Designing a minibinder for an Imm26 family immunity protein from Brevundimonas

Target sequence: MGRTRWVEGAILEVPLGGGRFSYAQALSDPLIGFYEGCFSEVQPVETISDRQFKFRVWVHHDAFKRWRRIGNAPVPPQANDQWFYIQDALTKSVELYQHGTGHRRPVDADLGRFEAAAVWDPEQIEERLVDEGIGQTNRHAAAMLDRAQRELIQRP

Starting binder, 84 residues: VKHGIRPLSSPDGDISGIYFVAKHIFRSREKLIEYLEAYLKNEELDPEDRRFLEELIELLKRGDEEGADRRFLEQRRKWKERRR

Backbone model:
């Protein structure tokens, strides 16, 4: 499982159970973007590839074994421009970390605008997509952002 | 110097993301080892997590990257089972 080939631009079909599906695009390894929408039947790439991403997070490579690749599409401009809340191991400060470049900057406003720096199992993503598809906040996503907020308050 | 990167957590709170992210960010066995050693030095870990990272580092130092990946996947499976 750790030797899965990453294919940038791959469109992935995410089964949610109950005959429902969501879709994703593999971005710059290990970033995956998850499209808005939940569908009661399978969809072609052409229907999916122009939709907006609901969220973008790091995902373990076994996602490529679990989710069916239905095709490829060009990665949109700026799709890889994702910032994450991360705690510096040396200073313990919570900062924003830019995927790919490694650039860092202080957290300025609007906690909750960005994802926490975490690597998701594909099963956890499915749970999140189900939760958010019925208007519920995913517990894991909320807990990680809440922790980031507490650390910022304690480390001005 | 970029070796101070740390995920806040995995969604389940285990440290599996540390190895995975560091491996993809650094793309160098030597830099990955350096990062994991720095993590061990700078973080308080329970004995299981410390032992896991120490075992990964030893496998990587011997050049056994497949062994390190297998050990990582084995540990990740154990964490997933405990979180059910």
């Amino acid at each position: 499982m750790g030797r899965t080939r990453w294919v940038e631009g791959a469109i992935l079909e995410v089964p949610l159970g109950g005959g429902r599906f969501s879709y994703a695009q593999a971005l710059s390894d290990p970033l995956i973007g998850f499209y808005e929408g939940c569908f009661s039947e399978v969809q072609p790439v052409e229907t999916i590839s122009d939709r907006q991403f609901k969220f973008r997070v790091w995902v373990h490579h076994d996602a490529f074994k679990r989710w069916r690749r239905i095709g490829n599409a060009p990665v949109p401009p700026q799709a890889n421009d994702q910032w994450f809340y991360i705690q510096d191991a040396l200073t313990k400060s919570v900062e924003l970390y830019q995927h790919g470049t490694g650039h860092r900057r202080p957290v300025d406003a609007d906690l909750g605008r960005f994802e926490a720096a975490a690597v998701w199992d594909p099963e956890q993503i499915e749970e999140r997509l189900v939760d958010e598809g019925i208007g519920q906040t995913n517990r894991h996503a909320a807990a990680m952002l809440d922790r980031a907020q507490r650390e910022l308050i304690q480390r001005p | 110097v970029k070796h101070g990167i740390r995920p806040l957590s995995s969604p389940d709170g285990d440290i599996s993301g540390i190895y995975f992210v560091a491996k993809h960010i650094f793309r160098s066995r030597e830099k990955l080892i350096e990062y994991l050693e720095a993590y061990l030095k700078n973080e308080e870990l329970d004995p299981e997590d410390r032992r896991f990272l120490e075992e990964l580092i030893e496998l990587l130092k011997r050049g056994d990257e497949e062994g390190a990946d297998r050990r990582f996947l084995e540990q990740r499976r154990k964490w997933k089972e405990r979180r059910r």

Every structure and binding effect described here is a computational prediction, not a measurement.

1. The first design makes the swaps F20S, H24S and R27H. In the binder's first helix, F20 packs against target P30, H60, H61 and V119, while H24 grazes target D29 and H61. Loop residue R27 has no steady contact. Would this variant outcompete the parent sequence, here the starting binder? No, it is predicted to lose badly, and the parent stays. No reliable pose emerges. Serine probably cannot fill the space of the F20 ring, though the swaps are not tested separately.

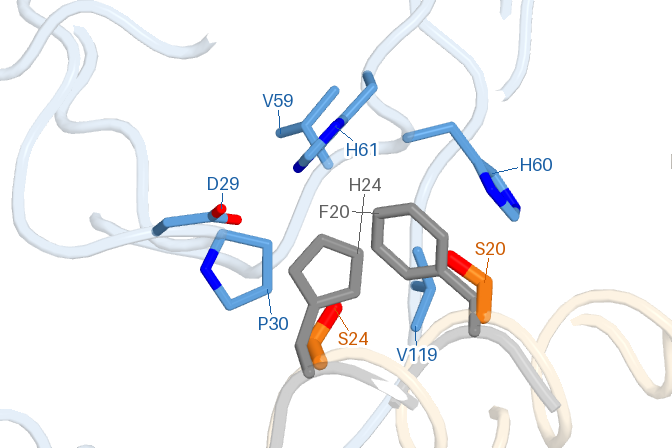
F20S and H24S are laid onto the parent's pose near target D29, P30, H60, H61 and V119, with old side chains gray, new ones orange and target residues blue. Only one of the repeated predictions is pictured each time, with dashes for its possible hydrogen bonds; the discussion ignores those that don't recur across predictions.

2. This design combines S9E, L73V and K80Y. Binder loop residue S9 brushes target A117, A118 and V119. In the fourth helix, L73 rests on target M1, and K80 lies against target D121 and forms a salt bridge with E123. Does the binder become less sticky? Yes, far less in the prediction, so the swaps are dropped. The pose becomes uncertain. Removing a positive charge beside target acids is one plausible cause.

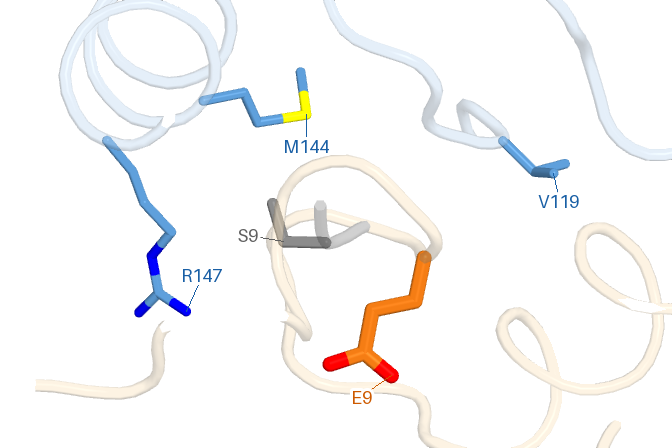
S9E is shown with target V119, M144 and R147.

3. R6E reverses the charge of a binder loop residue that only skims target Q87. Does it reduce affinity? Yes, predicted affinity decreases, and the parent stands. E6 finds no steady partner, and binder N42 loses its backbone hydrogen bond to target K92. The sparse contacts at position 6 do not explain the loss.

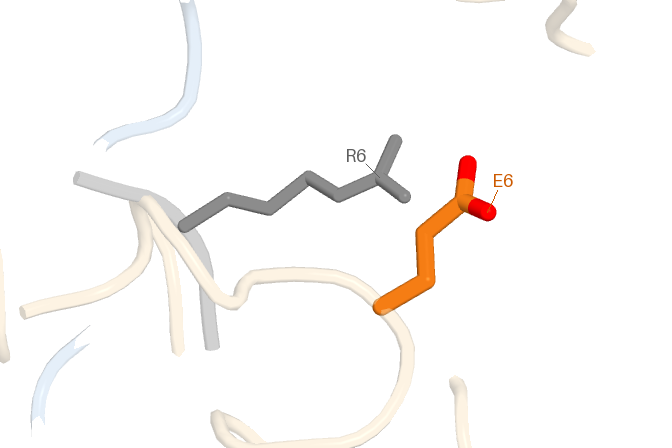
R6E is shown with the old binder laid onto the new pose and no target residue close enough to draw.

4. P11K replaces a binder loop proline that nestles against target W120, Q124, H140 and M144, its backbone hydrogen-bonded to H140. Would this be expected to raise or lower binding? Lower it, most likely, so proline stays. The variant has no dependable pose. A compact, rigid ring probably suits this partly nonpolar pocket better than a long, charged chain.

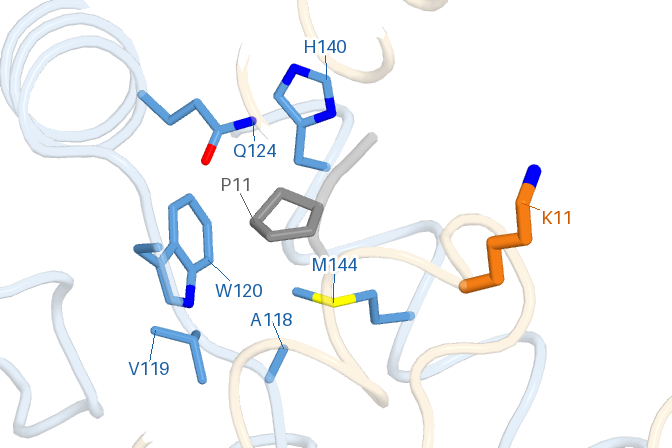
P11K is laid onto the parent's pose among target W120, Q124, H140 and M144.

5. R6Y and L8F change the binder loop where R6 skims target Q87 and L8 packs on target I86. Is this a gain-of-affinity pair? Yes, predicted affinity improves, and this becomes the parent sequence. The pose shifts, with F8 against target I86, Q87 and A117, and Y6 just reaching target R147. Binder S10 gains a hydrogen bond to the target's V119 backbone, and binder V21 and H24 settle on target A118 and P30, respectively. The broader ring at position 8 may cover more surface, but neither swap can take sole credit.

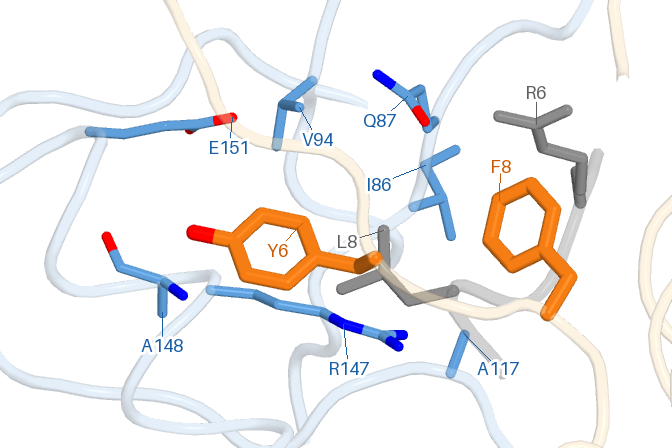
L8F and R6Y are shown near target I86, Q87, A117 and R147.

6. K80R alters the binder's fourth helix, where K80 now forms salt bridges with target D62 and E123. How does it change recognition of the target? Predicted recognition improves, and the swap is carried forward. R80 keeps the same partners, while binder R83 gains a salt bridge to target E123. Binder F8 trades target A117 for A148, and the S10 hydrogen bond disappears. Arginine's broad, charged tip may span the clustered acids better than lysine's.

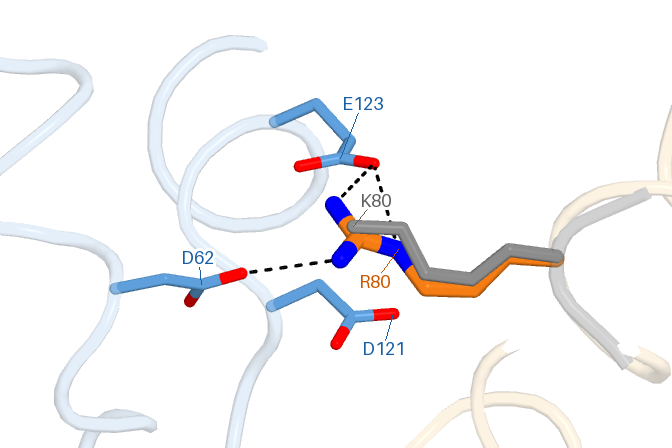
K80R is shown with target D62, D121 and E123.

7. This design pairs D69A with R83K. In the binder's fourth helix, D69 scarcely meets target M1, while R83, near the chain's end, forms salt bridges with target D121 and E123. Would the variant outcompete the parent sequence? No, it is predicted to lose, and it is set aside. A69 has no steady contact, and K83 keeps only D121. Binder Y6 gains a hydrogen bond to target R147, but binder V21 and H24 lose packing. Lysine may bridge neighbouring acids less well, though D69A could contribute.

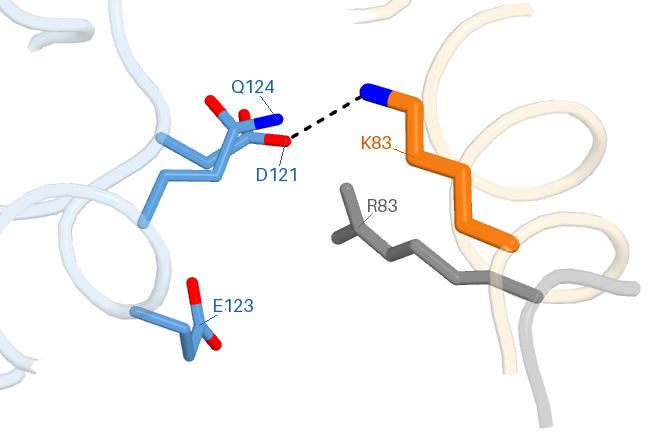
R83K is shown with target D121, E123 and Q124.

8. F8K and S10H both fall in the binder's early loop. F8 packs against target Y85, I86, R147 and A148, and S10 lightly touches target A118 and V119. Does the binder become less sticky? Yes, the prediction is much less sticky, and the parent remains. In a shifted pose, H10 hydrogen-bonds to target Q124, but K8 sits near the like-charged target R147, and binder P11 loses its bond to target H140. Exchanging aromatic packing for repulsion probably contributes.

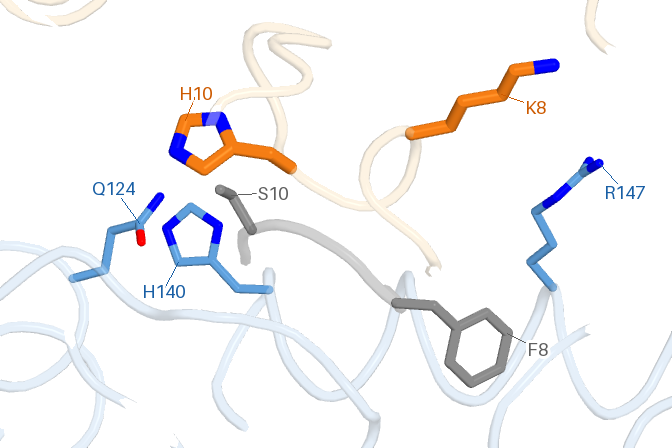
F8K and S10H are shown near target Q124, H140 and R147, with the old binder laid onto the new pose.

9. Here the swaps are K23M and R76M. K23, in the binder's first helix, rests on target M1. R76, in the fourth, packs against and hydrogen-bonds to target H60 and forms salt bridges with D62 and D121. Do they reduce affinity? Yes, computed affinity falls sharply, and both are discarded. No convincing pose is found. Methionine has length but no charge, so the missing R76 salt bridges are the likelier cause.

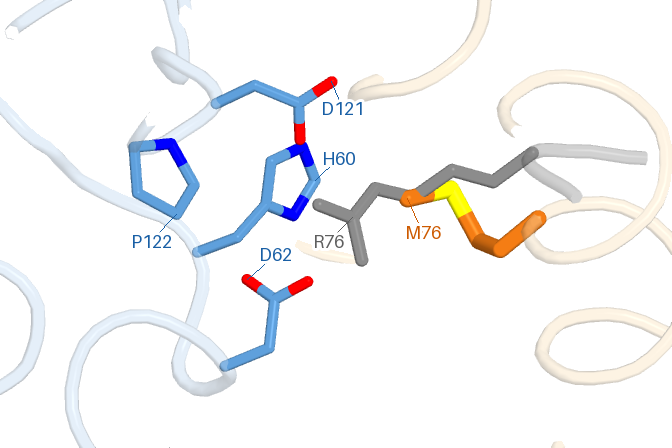
R76M is shown with target H60, D62, D121 and P122.

10. This design makes P11L and H24V. Binder P11 occupies the pocket of target W120, Q124, H140 and M144, and binder H24 lies on target P30 and W58. Would the pair raise or lower binding? It is expected to lower it greatly, leaving the parent in place. The pose moves, and V24 keeps its partners while L11 has no steady contact. Binder S9 and D12 lose hydrogen bonds to target V119 and Q124, respectively. As with lysine, this suggests that proline's shape matters, and nonpolar character is not enough.

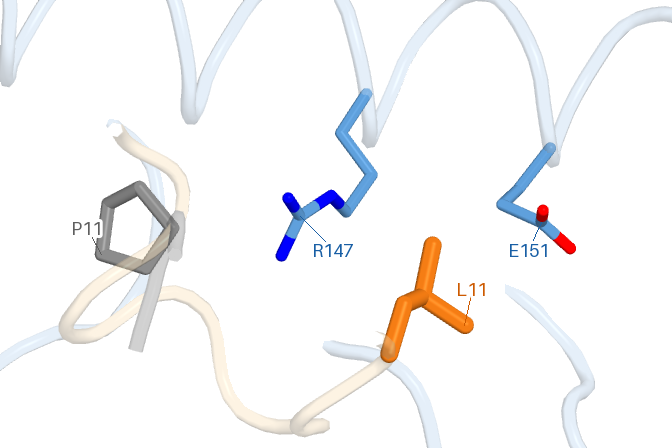
P11L is shown near target R147 and E151, with the old binder laid onto the new pose.

11. K23L, A38L and L73N each alter a different binder helix. K23 rests on target M1, A38 packs on target L90, and L73 now has no steady contact. Are these gain-of-affinity swaps? No, predicted affinity drops steeply, and none is kept. L38 meets target A89 instead, while L23 and N73 lack steady partners. Binder S9 loses its backbone bond to target V119, and binder V21 leaves target A118 and V119. The bulkier L38 may unseat the binder, but the cause is not isolated.

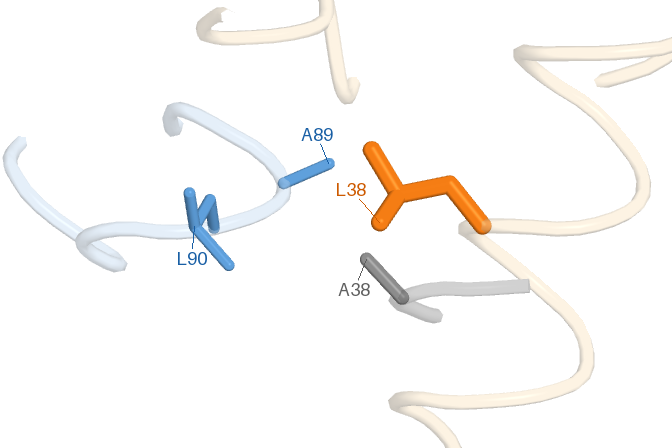
A38L is shown with target A89 and L90.

12. S9L and E43Q change separate binder loops. S9 bonds backbone to backbone with target V119, and E43 forms a salt bridge with target K92. How does recognition change? It is predicted to worsen greatly, so the parent is retained. L9 merely grazes target A118, V119 and R147, while Q43 hydrogen-bonds to target K92 and the A89 backbone. Binder P11 also loses its bond to target H140. Together with the S9E design, this hints that position 9 needs a small side chain, although neither swap was made alone.

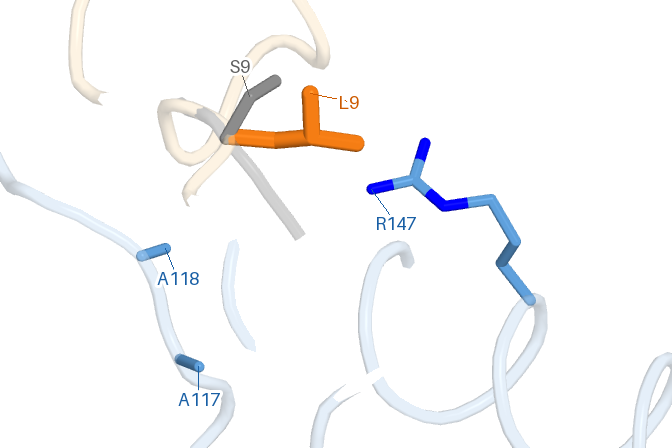
S9L is shown with target A117, A118 and R147.

13. R80I and R83E act near the binder's end, where R80 forms salt bridges with target D62 and E123, and R83 with target D121 and E123. Would this variant outcompete the parent sequence? No, it is predicted to fall far behind and goes no further. It has no trustworthy pose. Isoleucine cannot pair with the acids, and glutamate would probably repel them.

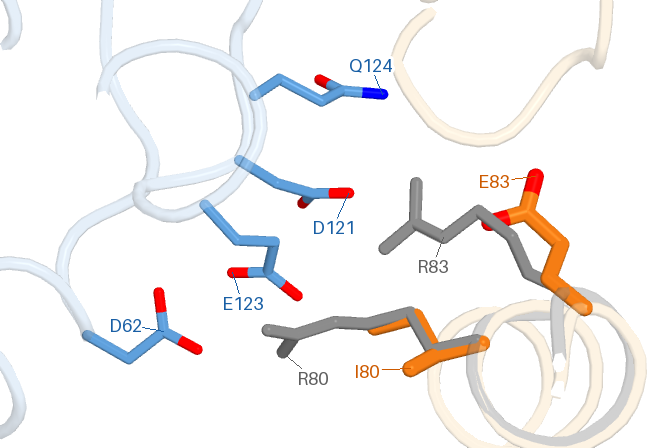
R83E and R80I are laid onto the parent's pose beside target D62, D121, E123 and Q124.

14. This design joins P11L to R76N. Binder P11 sits against target W120, Q124, H140 and M144, and binder R76 engages target H60, D62 and D121. Does the binder become less sticky? Yes, far less as modelled, and the parent holds. The binder cannot be placed with confidence. Short, neutral asparagine cannot make arginine's salt bridges, and leucine may again fit poorly, so either swap could be responsible.

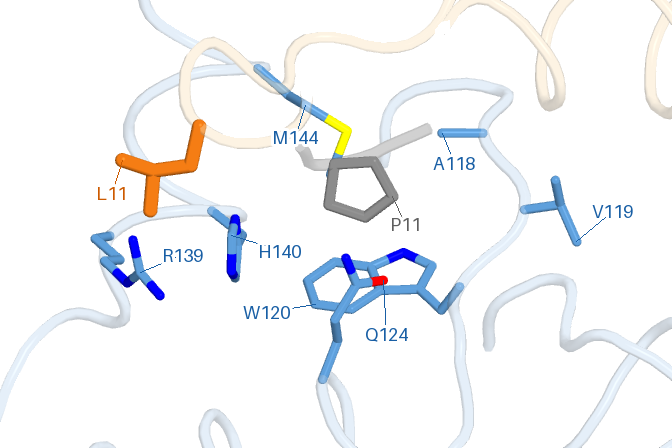
P11L is laid onto the parent's pose among target W120, Q124, H140 and M144.

15. Here the swaps are I5V, P7D and W79F. In the binder's early loop, I5 just brushes target R147 and P7 target A117. W79, in the fourth helix, has no steady contact. Do they reduce affinity? No, predicted affinity increases, making this the parent sequence. V5 hydrogen-bonds through its backbone to target D88 and A89 and packs on L90, while D7 bonds backbone to backbone with target Q87. Binder Y6 now packs on target I86 and hydrogen-bonds to E95 and R104. F79 still has no steady partner, and binder F8 and P11 give up some contacts. Replacing proline frees a backbone NH, which may let the loop pair like a strand, though the swaps share the credit.

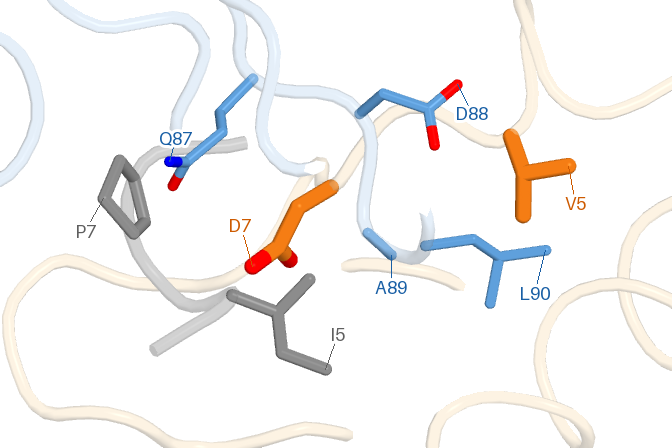
I5V and P7D are shown along target Q87, D88, A89 and L90, with the old binder laid onto the new pose.

16. This design makes D7N and F20M. Binder D7 bonds to the target's Q87 backbone, and binder F20 packs against target P30, H60, H61 and V119. Would the pair raise or lower binding? It is expected to lower it considerably, so the parent stays. N7 keeps the backbone bond and adds contacts with target Q87 and A89. M20 loses target H61, as does binder H24, and binder V5 and Y6 lose hydrogen bonds to target D88 and E95, respectively. Flexible methionine may replace the flat ring poorly, but D7N cannot be excluded.

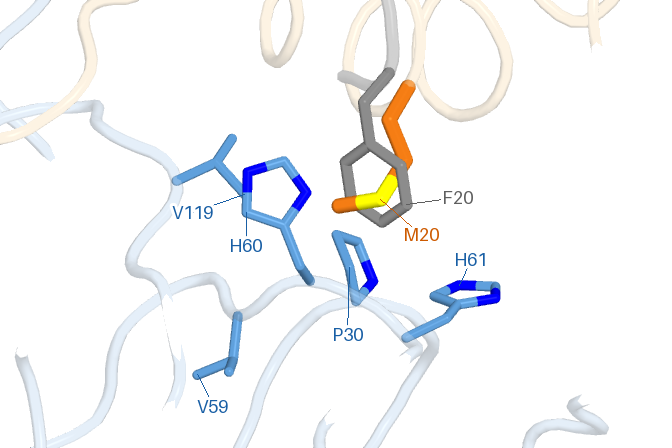
F20M is shown with target P30, H60, H61 and V119.

The best overall is design 15, which carries I5V, R6Y, P7D, L8F, W79F and K80R. It has a confidently modelled interface and is predicted to bind far better than the starting binder.

Final sequence: VKHGVYDFSSPDGDISGIYFVAKHIFRSREKLIEYLEAYLKNEELDPEDRRFLEELIELLKRGDEEGADRRFLEQRRKFRERRR

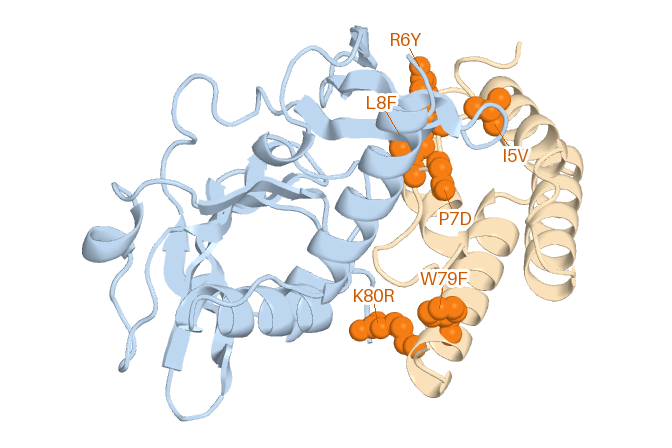
The final complex shows the target in pale blue and the binder in pale orange, with side chains that differ from the start as orange spheres.

Against this target, the predictions favor an extended binder loop whose backbone at positions 4, 5 and 7 bonds to target Q87, D88 and A89, with a small S9 bonding to target V119. Aromatic side chains suit this loop: binder Y6 reaches target I86, E95 and R104, and binder F8 packs on target W58, I86 and Y97. Proline is favored at position 11, against target W120, Q124, H140 and M144.

In the binder's first helix, the predictions favor an aromatic F20 against target P30, H60, H61 and V119, supported by binder V21 and I25 on nearby nonpolar surface and by binder H24 at target D29 and H61. They also favor arginines at binder positions 76, 80 and 83, facing the acidic cluster of target D62, D121 and E123.

The choices to avoid are neutral or acidic replacements for those arginines, lysine at 8, glutamate at 6, larger side chains at 9, and the loss of P11 or F20. Only the predicted effects of R6E, P11K and K80R come from single swaps, so the other preferences are less certain.